Scientist: The target is uncharacterized protein ORF116 from Acidianus filamentous virus 1: MGSYLLNGFSPAMLASGHSVVFFNQIPDVMLCGALTSDELVNAIGHKSTINLINRICQTNLKENRIQVMLQDGDEAFIVVVTERLEEGKVLSDEEITKMFEDGKIKIYYARVHSVV

The starting antibody Fv, numbered sequentially along each chain, is: VH: QVQLVQSGAEVKKPGASVKVSCKASGYTFKNDIINWVRQAPGQGLEWMGWILPALDKTDYAQKVQGRVTMTADTSTSTAYMDLRSLRSDDTAVYYCARVPSPGKGGAMTVWGQGTTVTVSS VL: DIVMTQTPLSLSVTPGQPASISCKSSQSLLESDGNDFFYWYLQKPGQPPQLLIYENIFRFSGVPDRFSGSGSGTDFTLKISRVEAEDVGIYYCMQLLGTTYTFGQGTKVEIK

This is the structural model for those sequences.
């Protein structure tokens, strides 16, 4: 079982052509807990998303542009930012809280189940 | 392997406080959520709250909000549950339980042996 | 606010026969921001609870395949295809909604 950190999901990431993916929106604390593990593979190549996660969870991740193939039983933590982040702007804690309240940051947990 | 060992049984009078400990081994303590769940005699399980040690972040069940404080000491890999203003209906077995991270979607995969707290007048 | 209602509260089963336990949530998981985290635990006599099913349908490591979870929305079911003596105990459903957990009241399973 592999565990991944993603900023998006595409069906092209699925290793099997017959898969069901269970998506659940989760609170930030579940993401932040997962980020403390050595088992989580970061696959976010977008620096502004990495900087946001580092602010939310007080981590020191670096961007890492890699391709991911999700196998049966794999899980993913998917951070979706639906608002364009202004270049060069450093968001305050209050602004981040506001973005969560407004639904502009959403965190999903995904579990891949390959149907035979 | 992965283990949660709790402090021993306690007998308290109404109005007192109790602090139950939960010592973890076999994993990186600060990374995982520790839940506290209690079970009154002959009754079902009741969730009390959790703590994420790495962030010192907590959430408490509404029924015990204001009377409970959950803490963690990462240097000793020990979680604590402090319940104040004890009443007779706080008589229960108190469990700590680990949620692994990442994985299992919030499941409590390892449980402590339980700590019996008796509140009697 | 969420109540998890288990039925039946007690179940007496002849060894080798199937058993089914229902759990109903007072609030749909799909209607409350999509958290669909549902679990089954078994508490054997004199022991702490142990995990059986996580994330609605997945069996925990070491759990026999005679146990299966199903359901969505407000209605969830644990099935035991052939009850064995070692399956005796109290079964609890549990829901995670946001950051908070709620247990069902339990179903006692006994061998007849």
């Amino acid at each position: 079982m592999g565990s991944y950190l993603l900023n998006g999901f595409s069906p092209a990431m699925l290793a099997s052509g017959h898969s069901v993916v269970f998506f659940n929106q989760i609170p930030d604390v579940m993401l932040c807990g997962a980020l403390t593990s050595d088992e989580l593979v970061n696959a976010i190549g977008h620096k502004s998303t990495i900087n946001l996660i580092n602010r939310i969870c007080q981590t020191n991740l670096k961007e890492n542009r890699i391709q991911v193939m999700l196998q049966d039983g794999d899980e993913a933590f998917i951070v979706v930012v639906t608002e364009r982040l202004e270049e060069g702007k450093v968001l305050s804690d209050e602004e981040i809280t506001k973005m969560f309240e407004d639904g502009k940051i959403k965190i999903y947990y995904a579990r891949v189940h390959s149907v035979v | 392997q992965v283990q949660l060992v709790q402090s021993g049984a306690e007998v308290k009078k109404p109005g007192a406080s109790v602090k139950v400990s939960c010592k973890a081994s076999g994993y990186t303590f600060k990374n995982d959520i520790i839940n506290w769940v209690r079970q009154a005699p002959g009754q079902g399980l009741e969730w009390m709250g959790w703590i994420l040690p790495a962030l010192d972040k907590t959430d408490y069940a509404q029924k015990v909000q204001g009377r409970v404080t959950m803490t963690a000491d990462t240097s000793t890999s020990t979680a604590y549950m402090d319940l104040r203003s004890l009443r007779s209906d706080d008589t229960a077995v108190y469990y700590c339980a680990r949620v692994p991270s990442p994985g299992k979607g919030g499941a409590m995969t390892v449980w402590g042996q339980g700590t019996t707290v008796t509140v009697s007048s | 606010d969420i109540v998890m209602t288990q039925t039946p509260l007690s179940l007496s089963v002849t060894p080798g026969q199937p058993a089914s336990i229902s759990c109903k949530s007072s609030q749909s998981l799909l209607e409350s921001d999509g958290n669909d985290f549902f679990y089954w635990y078994l508490q054997k006599p004199g022991q702490p609870p142990q995990l059986l099913i996580y994330e609605n349908i997945f069996r925990f490591s070491g759990v026999p395949d005679r146990f299966s979870g199903s359901g969505s929305g407000t209605d969830f079911t644990l099935k035991i295809s052939r009850v064995e003596a070692e399956d005796v105990g109290i079964y609890y459903c549990m829901q995670l909604l946001g950051t908070t957990y709620t247990f069902g009241q339990g179903t006692k399973v006994e061998i007849k």

All structures and binding changes here are computed, not measured.

What do VH P102L and VL N35S do together?

Colleague: Predicted affinity rises sharply, and this variant becomes the parent. Leucine keeps proline's contacts with target S3, S37, E39 and F77 and adds A34 and L40, plausibly filling a partly hydrophobic hollow. Serine settles against target N24, which asparagine only grazed. Neither mutation can be credited alone.

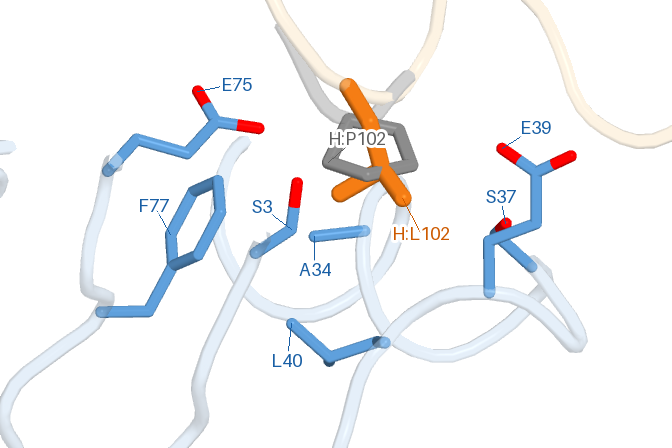
VH P102L, old side chain gray and new orange, with target residues including A34, L40 and F77 in blue. These views use one predicted model apiece and draw its polar contacts as dashes; the description keeps to bonds found in a majority of the models.

Scientist: What about VH A54T?

Colleague: Predicted binding is weaker, so alanine stays. Both residues only brush target T36. VH N31 loses a hydrogen bond to that residue's backbone, so the branched threonine may disturb its neighbours.

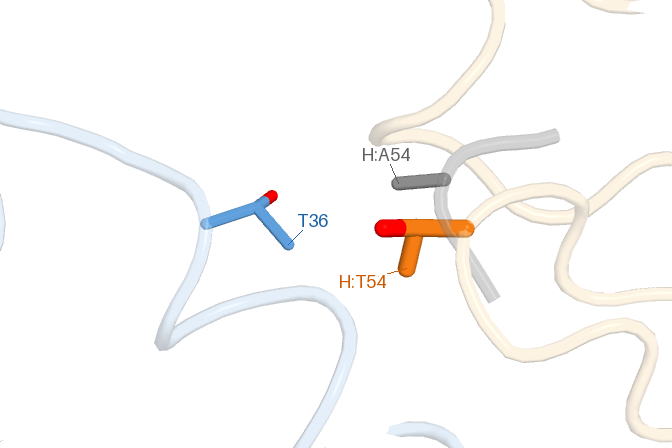
VH A54T beside target T36.

Scientist: And VH K104I with VL F37L?

Colleague: Predicted affinity falls, and both are dropped. VH 104 remains peripheral. Leucine holds target N24, adding a backbone hydrogen bond, but loses the ring's packing against target I26 and Y109, a possible cause.

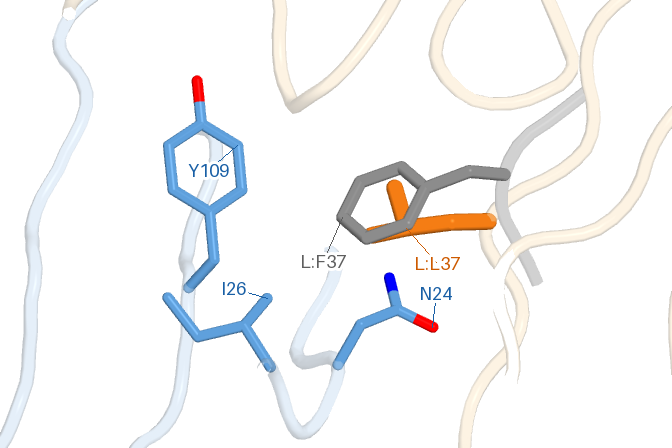
VL F37L with target N24, I26 and Y109.

Scientist: Suppose VL F37L comes with VH G105P and VL D33N.

Colleague: Predicted affinity holds level, so the parent stands. Proline rests on target Y109, and asparagine hydrogen-bonds to target D28. These gains may offset leucine's lost packing.

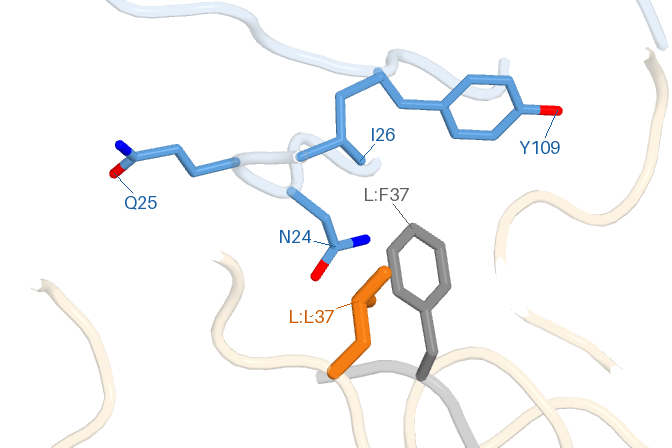
VL F37L near target N24, Q25, I26 and Y109.

Scientist: How do VH G103M, VL D33S and VL F37H fare?

Colleague: Predicted binding is far weaker, and none is kept. No reliable pose emerges to explain it. In the parent, the glycine backbone bonds to target E75 and R111, where methionine might not fit, and histidine is more polar than the phenylalanine it replaces.

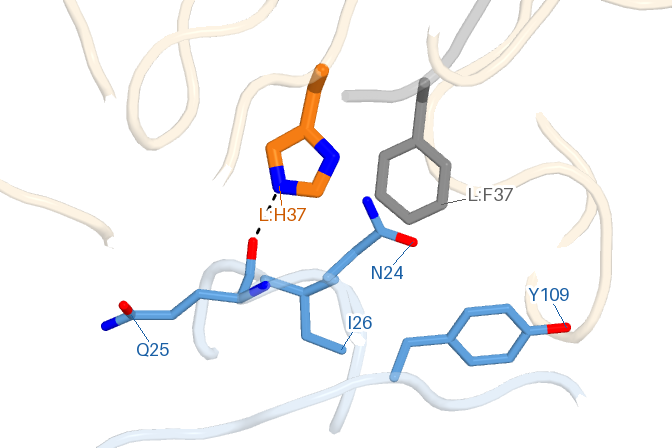
VL F37H with target N24, Q25, I26 and Y109.

Scientist: What does VL F37L do alone?

Colleague: Predicted affinity probably falls, so phenylalanine stays. Leucine again touches target N24 without reaching I26 or Y109, suggesting that the broader ring covers this surface better.

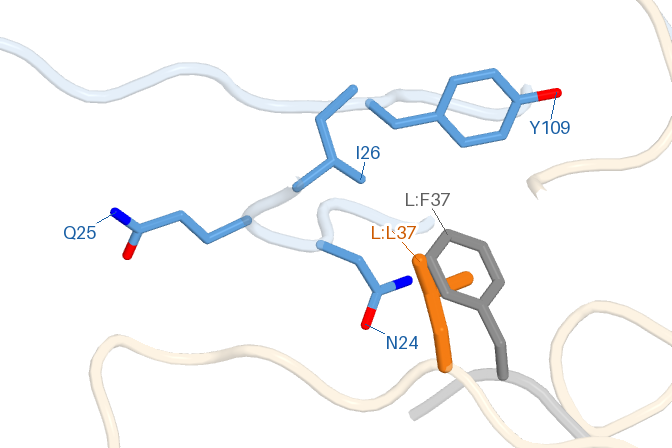
VL F37L beside target N24, Q25, I26 and Y109.

Scientist: And VH L102T alone?

Colleague: Predicted affinity falls steeply, and leucine is retained. The binder can no longer be placed with confidence. Threonine is shorter and more polar, and presumably cannot replace leucine against target A34, L40 and F77. The original proline was at least nonpolar.

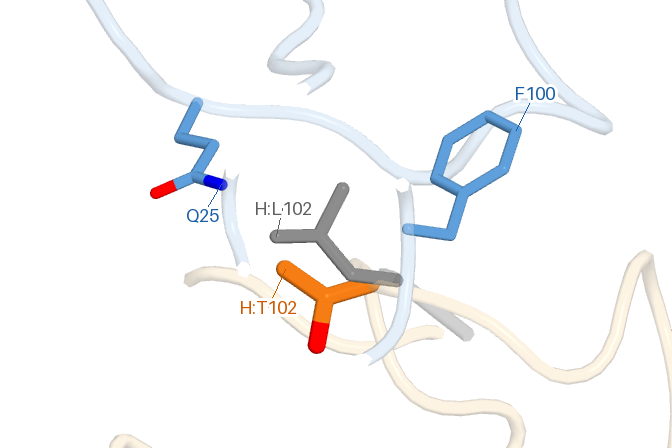
VH L102T, with the old binder laid onto the new pose, near target Q25 and F100.

Scientist: What happens with VH N31S, VL L96F and VL G98D?

Colleague: Predicted binding is about the same, leaving the parent in place. Serine gives up asparagine's hydrogen bonds to target T36 but lies against T36 and S37. Phenylalanine only skims target P27 and M30, and aspartate finds no lasting partner.

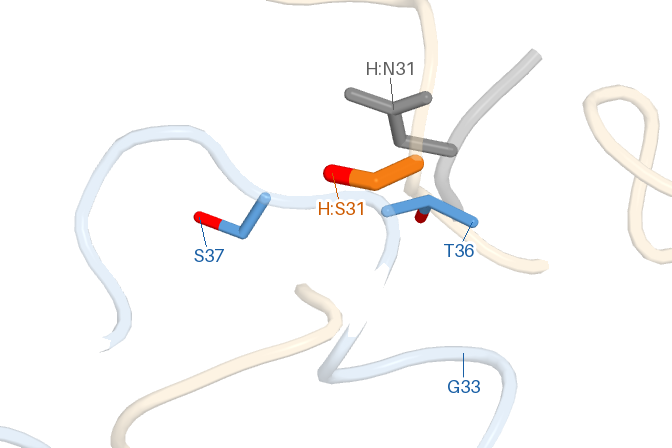
VH N31S with target G33, T36 and S37.

Scientist: How about VH W50Y, VH G106I and VL S35Q?

Colleague: Predicted affinity hardly moves, so none carries forward. Tyrosine covers target V29 as tryptophan did, and isoleucine reaches target M30. Glutamine trades target N24 for F22 and a backbone bond with F23. Losses elsewhere, at target T36 and L40, may cancel these gains.

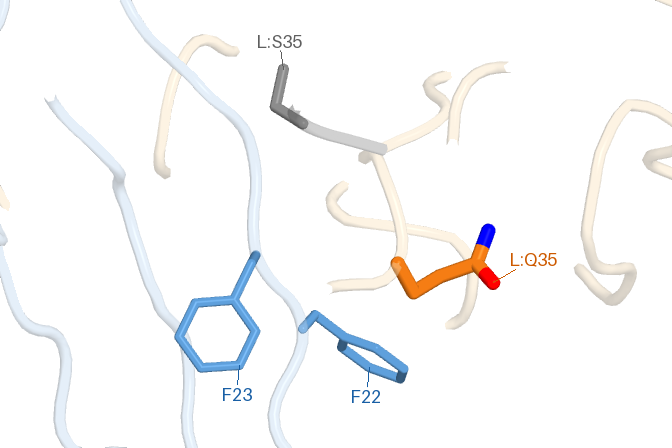
VL S35Q near target F22 and F23, with the old binder laid onto the new pose.

Scientist: What does VL D33S do by itself?

Colleague: Predicted binding is essentially unchanged, and aspartate stays. Either residue scarcely meets target Q25. This suggests that the earlier collapse with VH G103M and VL F37H owed more to one or both of those mutations.

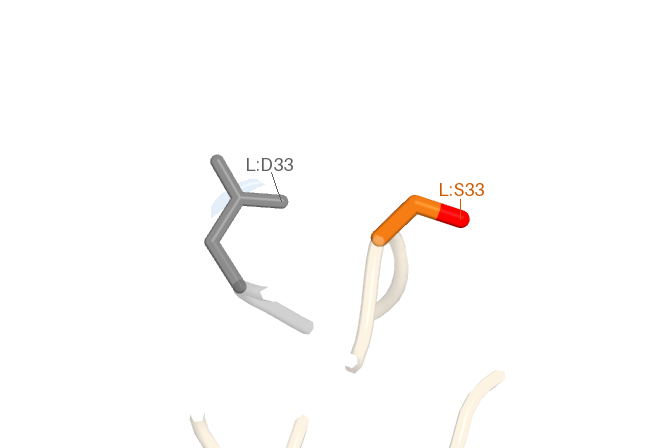
VL D33S, with the old binder laid onto the new pose and no target residue close enough to draw.

Scientist: And VH G105P by itself?

Colleague: Predicted binding is stronger, making this the new parent. Glycine only grazed target M30, Y109 and R111, whereas proline sits against the Y109 ring, although VL E55 loses contact with that tyrosine. Proline suits aromatic surfaces and may also stiffen CDR-H3.

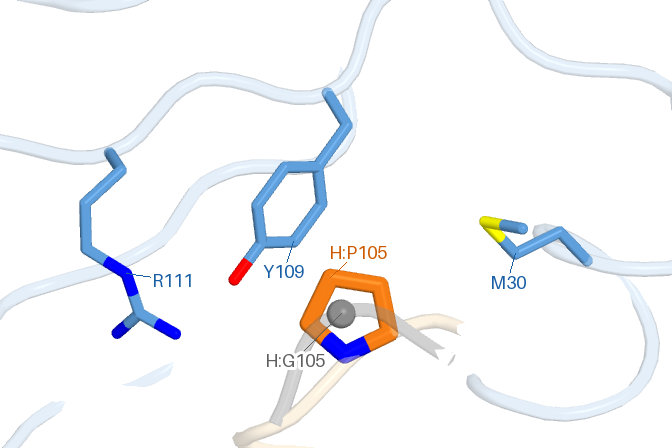
VH G105P with target M30, Y109 and R111.

Scientist: On that parent, what about VH N31S, VL D36N and VL I57S?

Colleague: There is little change in predicted affinity, and none is adopted. VH S31 still hydrogen-bonds to target T36, and VL N36 preserves the backbone bond to target N24. VL S57 lets go of target F22, a loss that is either cheap or balanced elsewhere.

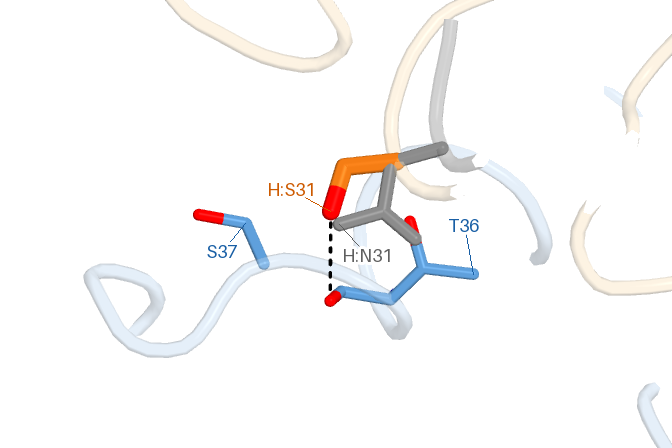
VH N31S beside target T36 and S37.

Scientist: And VL D36R, F37L and G98D together?

Colleague: Predicted binding stays level, and so the parent remains. Arginine loses the backbone bond to target N24, leucine sheds target I26 and Y109, and aspartate merely brushes target P27. New contacts from VH L52 and L55 to target T36 might compensate.

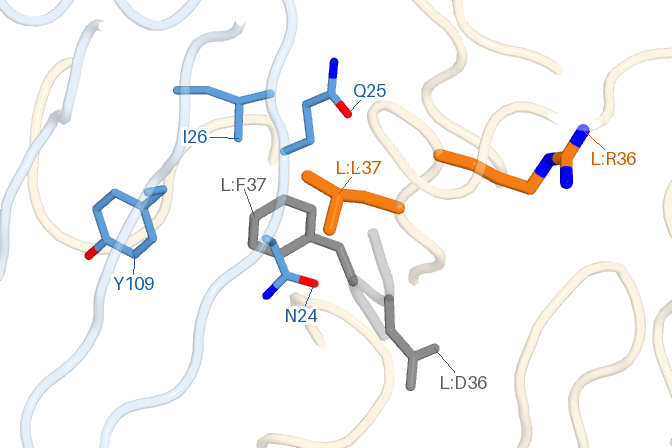
VL F37L and D36R with target N24, Q25, I26 and Y109.

Scientist: What if VL F37L joins VH I33F and VL I57F?

Colleague: Predicted affinity rises slightly, and all three enter the parent. VH F33 reaches target V29, where isoleucine had no stable contact, and VL F57 offers target F22 an aromatic partner. Leucine again holds only target N24, so it may be a passenger, though these effects are not separated.

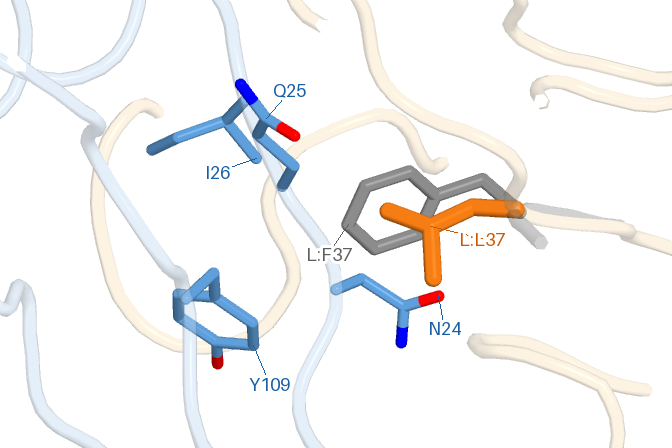
VL F37L alongside target N24, Q25, I26 and Y109.

Scientist: What comes of VH S101Y, VH G106M and VL G98F?

Colleague: Predicted binding is much weaker, and the variant is set aside. Serine touched only target G33, while tyrosine spreads over M30, G33, A34 and F77 and hydrogen-bonds to the helix backbone. Methionine reaches target N24 and I26, and phenylalanine stays marginal. But VH L102 loses target A34, S37 and E39, so the added bulk may unseat it.

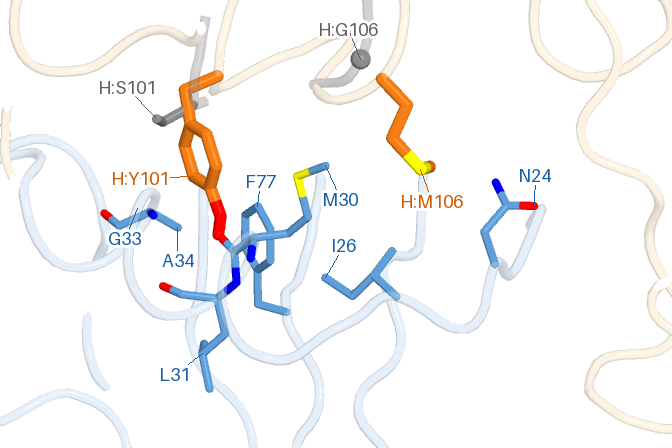
VH S101Y and G106M with target residues including N24, I26, M30, A34 and F77.

Scientist: How do VH L55K and K104I compare with the parent?

Colleague: Predicted affinity is similar, so neither is kept. VH K55 holds target T36 and swaps packing against target C32 for hydrogen bonds to the C57 and Q58 backbone, apparently an even trade. Isoleucine hardly reaches target R111.

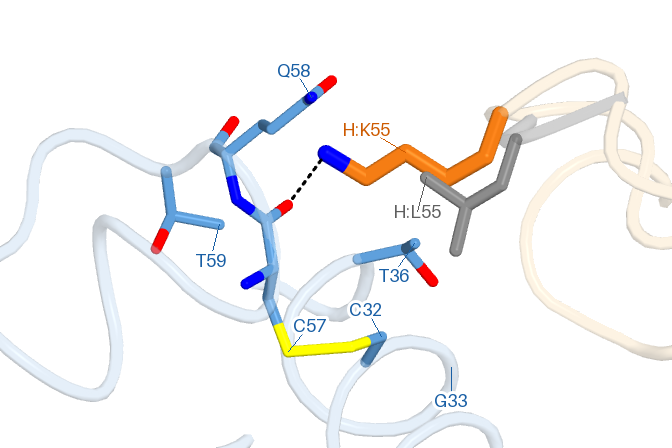
VH L55K with target residues including C32, T36, C57 and Q58.

Scientist: And VH K104I alone?

Colleague: Predicted binding barely shifts, and lysine stays. Neither side chain does more than graze the target near R111. That points toward VL F37L in their earlier pairing, although the parent has since changed.

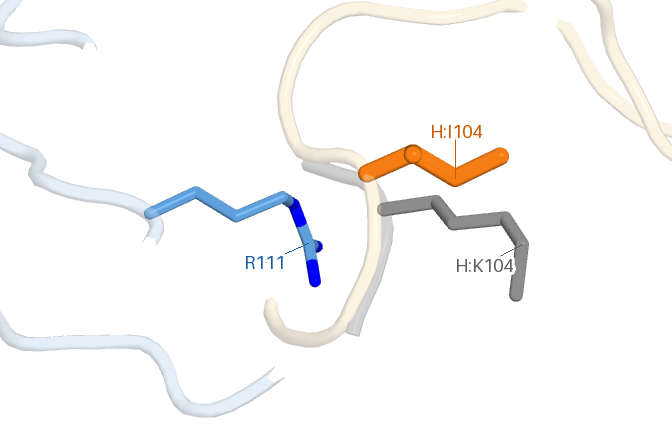
VH K104I near target R111.

Scientist: What about VH N31L, VH K104H and VL F57L?

Colleague: Predicted affinity falls, so the parent stands. VH L31 lies against target T36 and S37 but loses asparagine's hydrogen bond. Histidine stays peripheral, and VL L57 still meets target F22. VL E55 also loses its salt bridge to target R111, but both bonds have been lost in neutral variants, so the contacts leave the cause unclear.

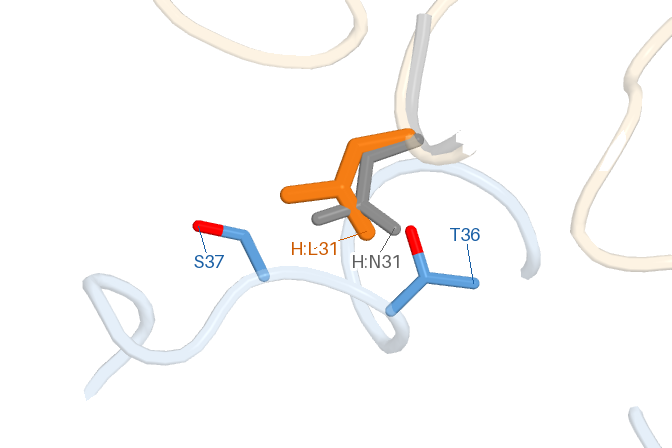
VH N31L with target T36 and S37.

Scientist: Which variant is best overall?

Colleague: The one carrying VH I33F, P102L and G105P with VL N35S, F37L and I57F. Its predicted binding is far stronger than the start's, with a confidently modelled interface: VH: QVQLVQSGAEVKKPGASVKVSCKASGYTFKNDFINWVRQAPGQGLEWMGWILPALDKTDYAQKVQGRVTMTADTSTSTAYMDLRSLRSDDTAVYYCARVPSLGKPGAMTVWGQGTTVTVSS VL: DIVMTQTPLSLSVTPGQPASISCKSSQSLLESDGSDLFYWYLQKPGQPPQLLIYENFFRFSGVPDRFSGSGSGTDFTLKISRVEAEDVGIYYCMQLLGTTYTFGQGTKVEIK

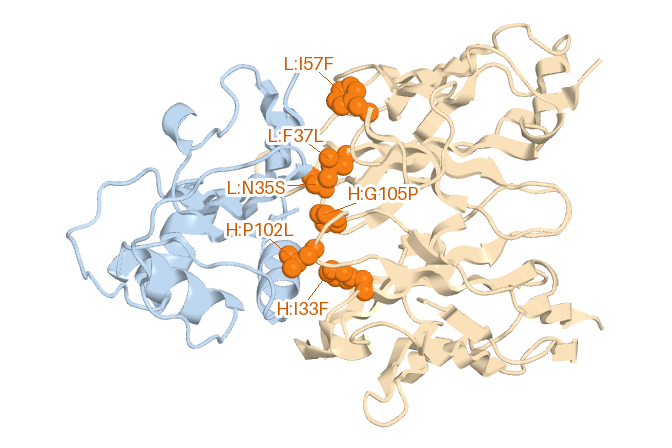
The final complex, target pale blue and binder pale orange, with side chains that differ from the start as orange spheres.

Scientist: What does this target want from a binder?

Colleague: The predictions favor an interface centred on CDR-H3: hydrophobic leucine at VH 102 against target A34 and F77, and proline at VH 105 against target M30 and Y109. Single mutations support both. Less directly, they favor keeping VH S101 small beside the target helix, and keeping VH G103, whose backbone bonds to target E75 and R111.

Around that core, they favor aromatics at VH 33 and 50 over target V29, a hydrogen-bonding residue at VH 31 for target T36, and nonpolar packing from VL 57 and 58 against target F22, though none of these is isolated. VL 33 and VH 104 appear tolerant. They disfavor threonine at VH 102 or 54, and combinations that crowd CDR-H3 with bulky side chains, even when those add contacts.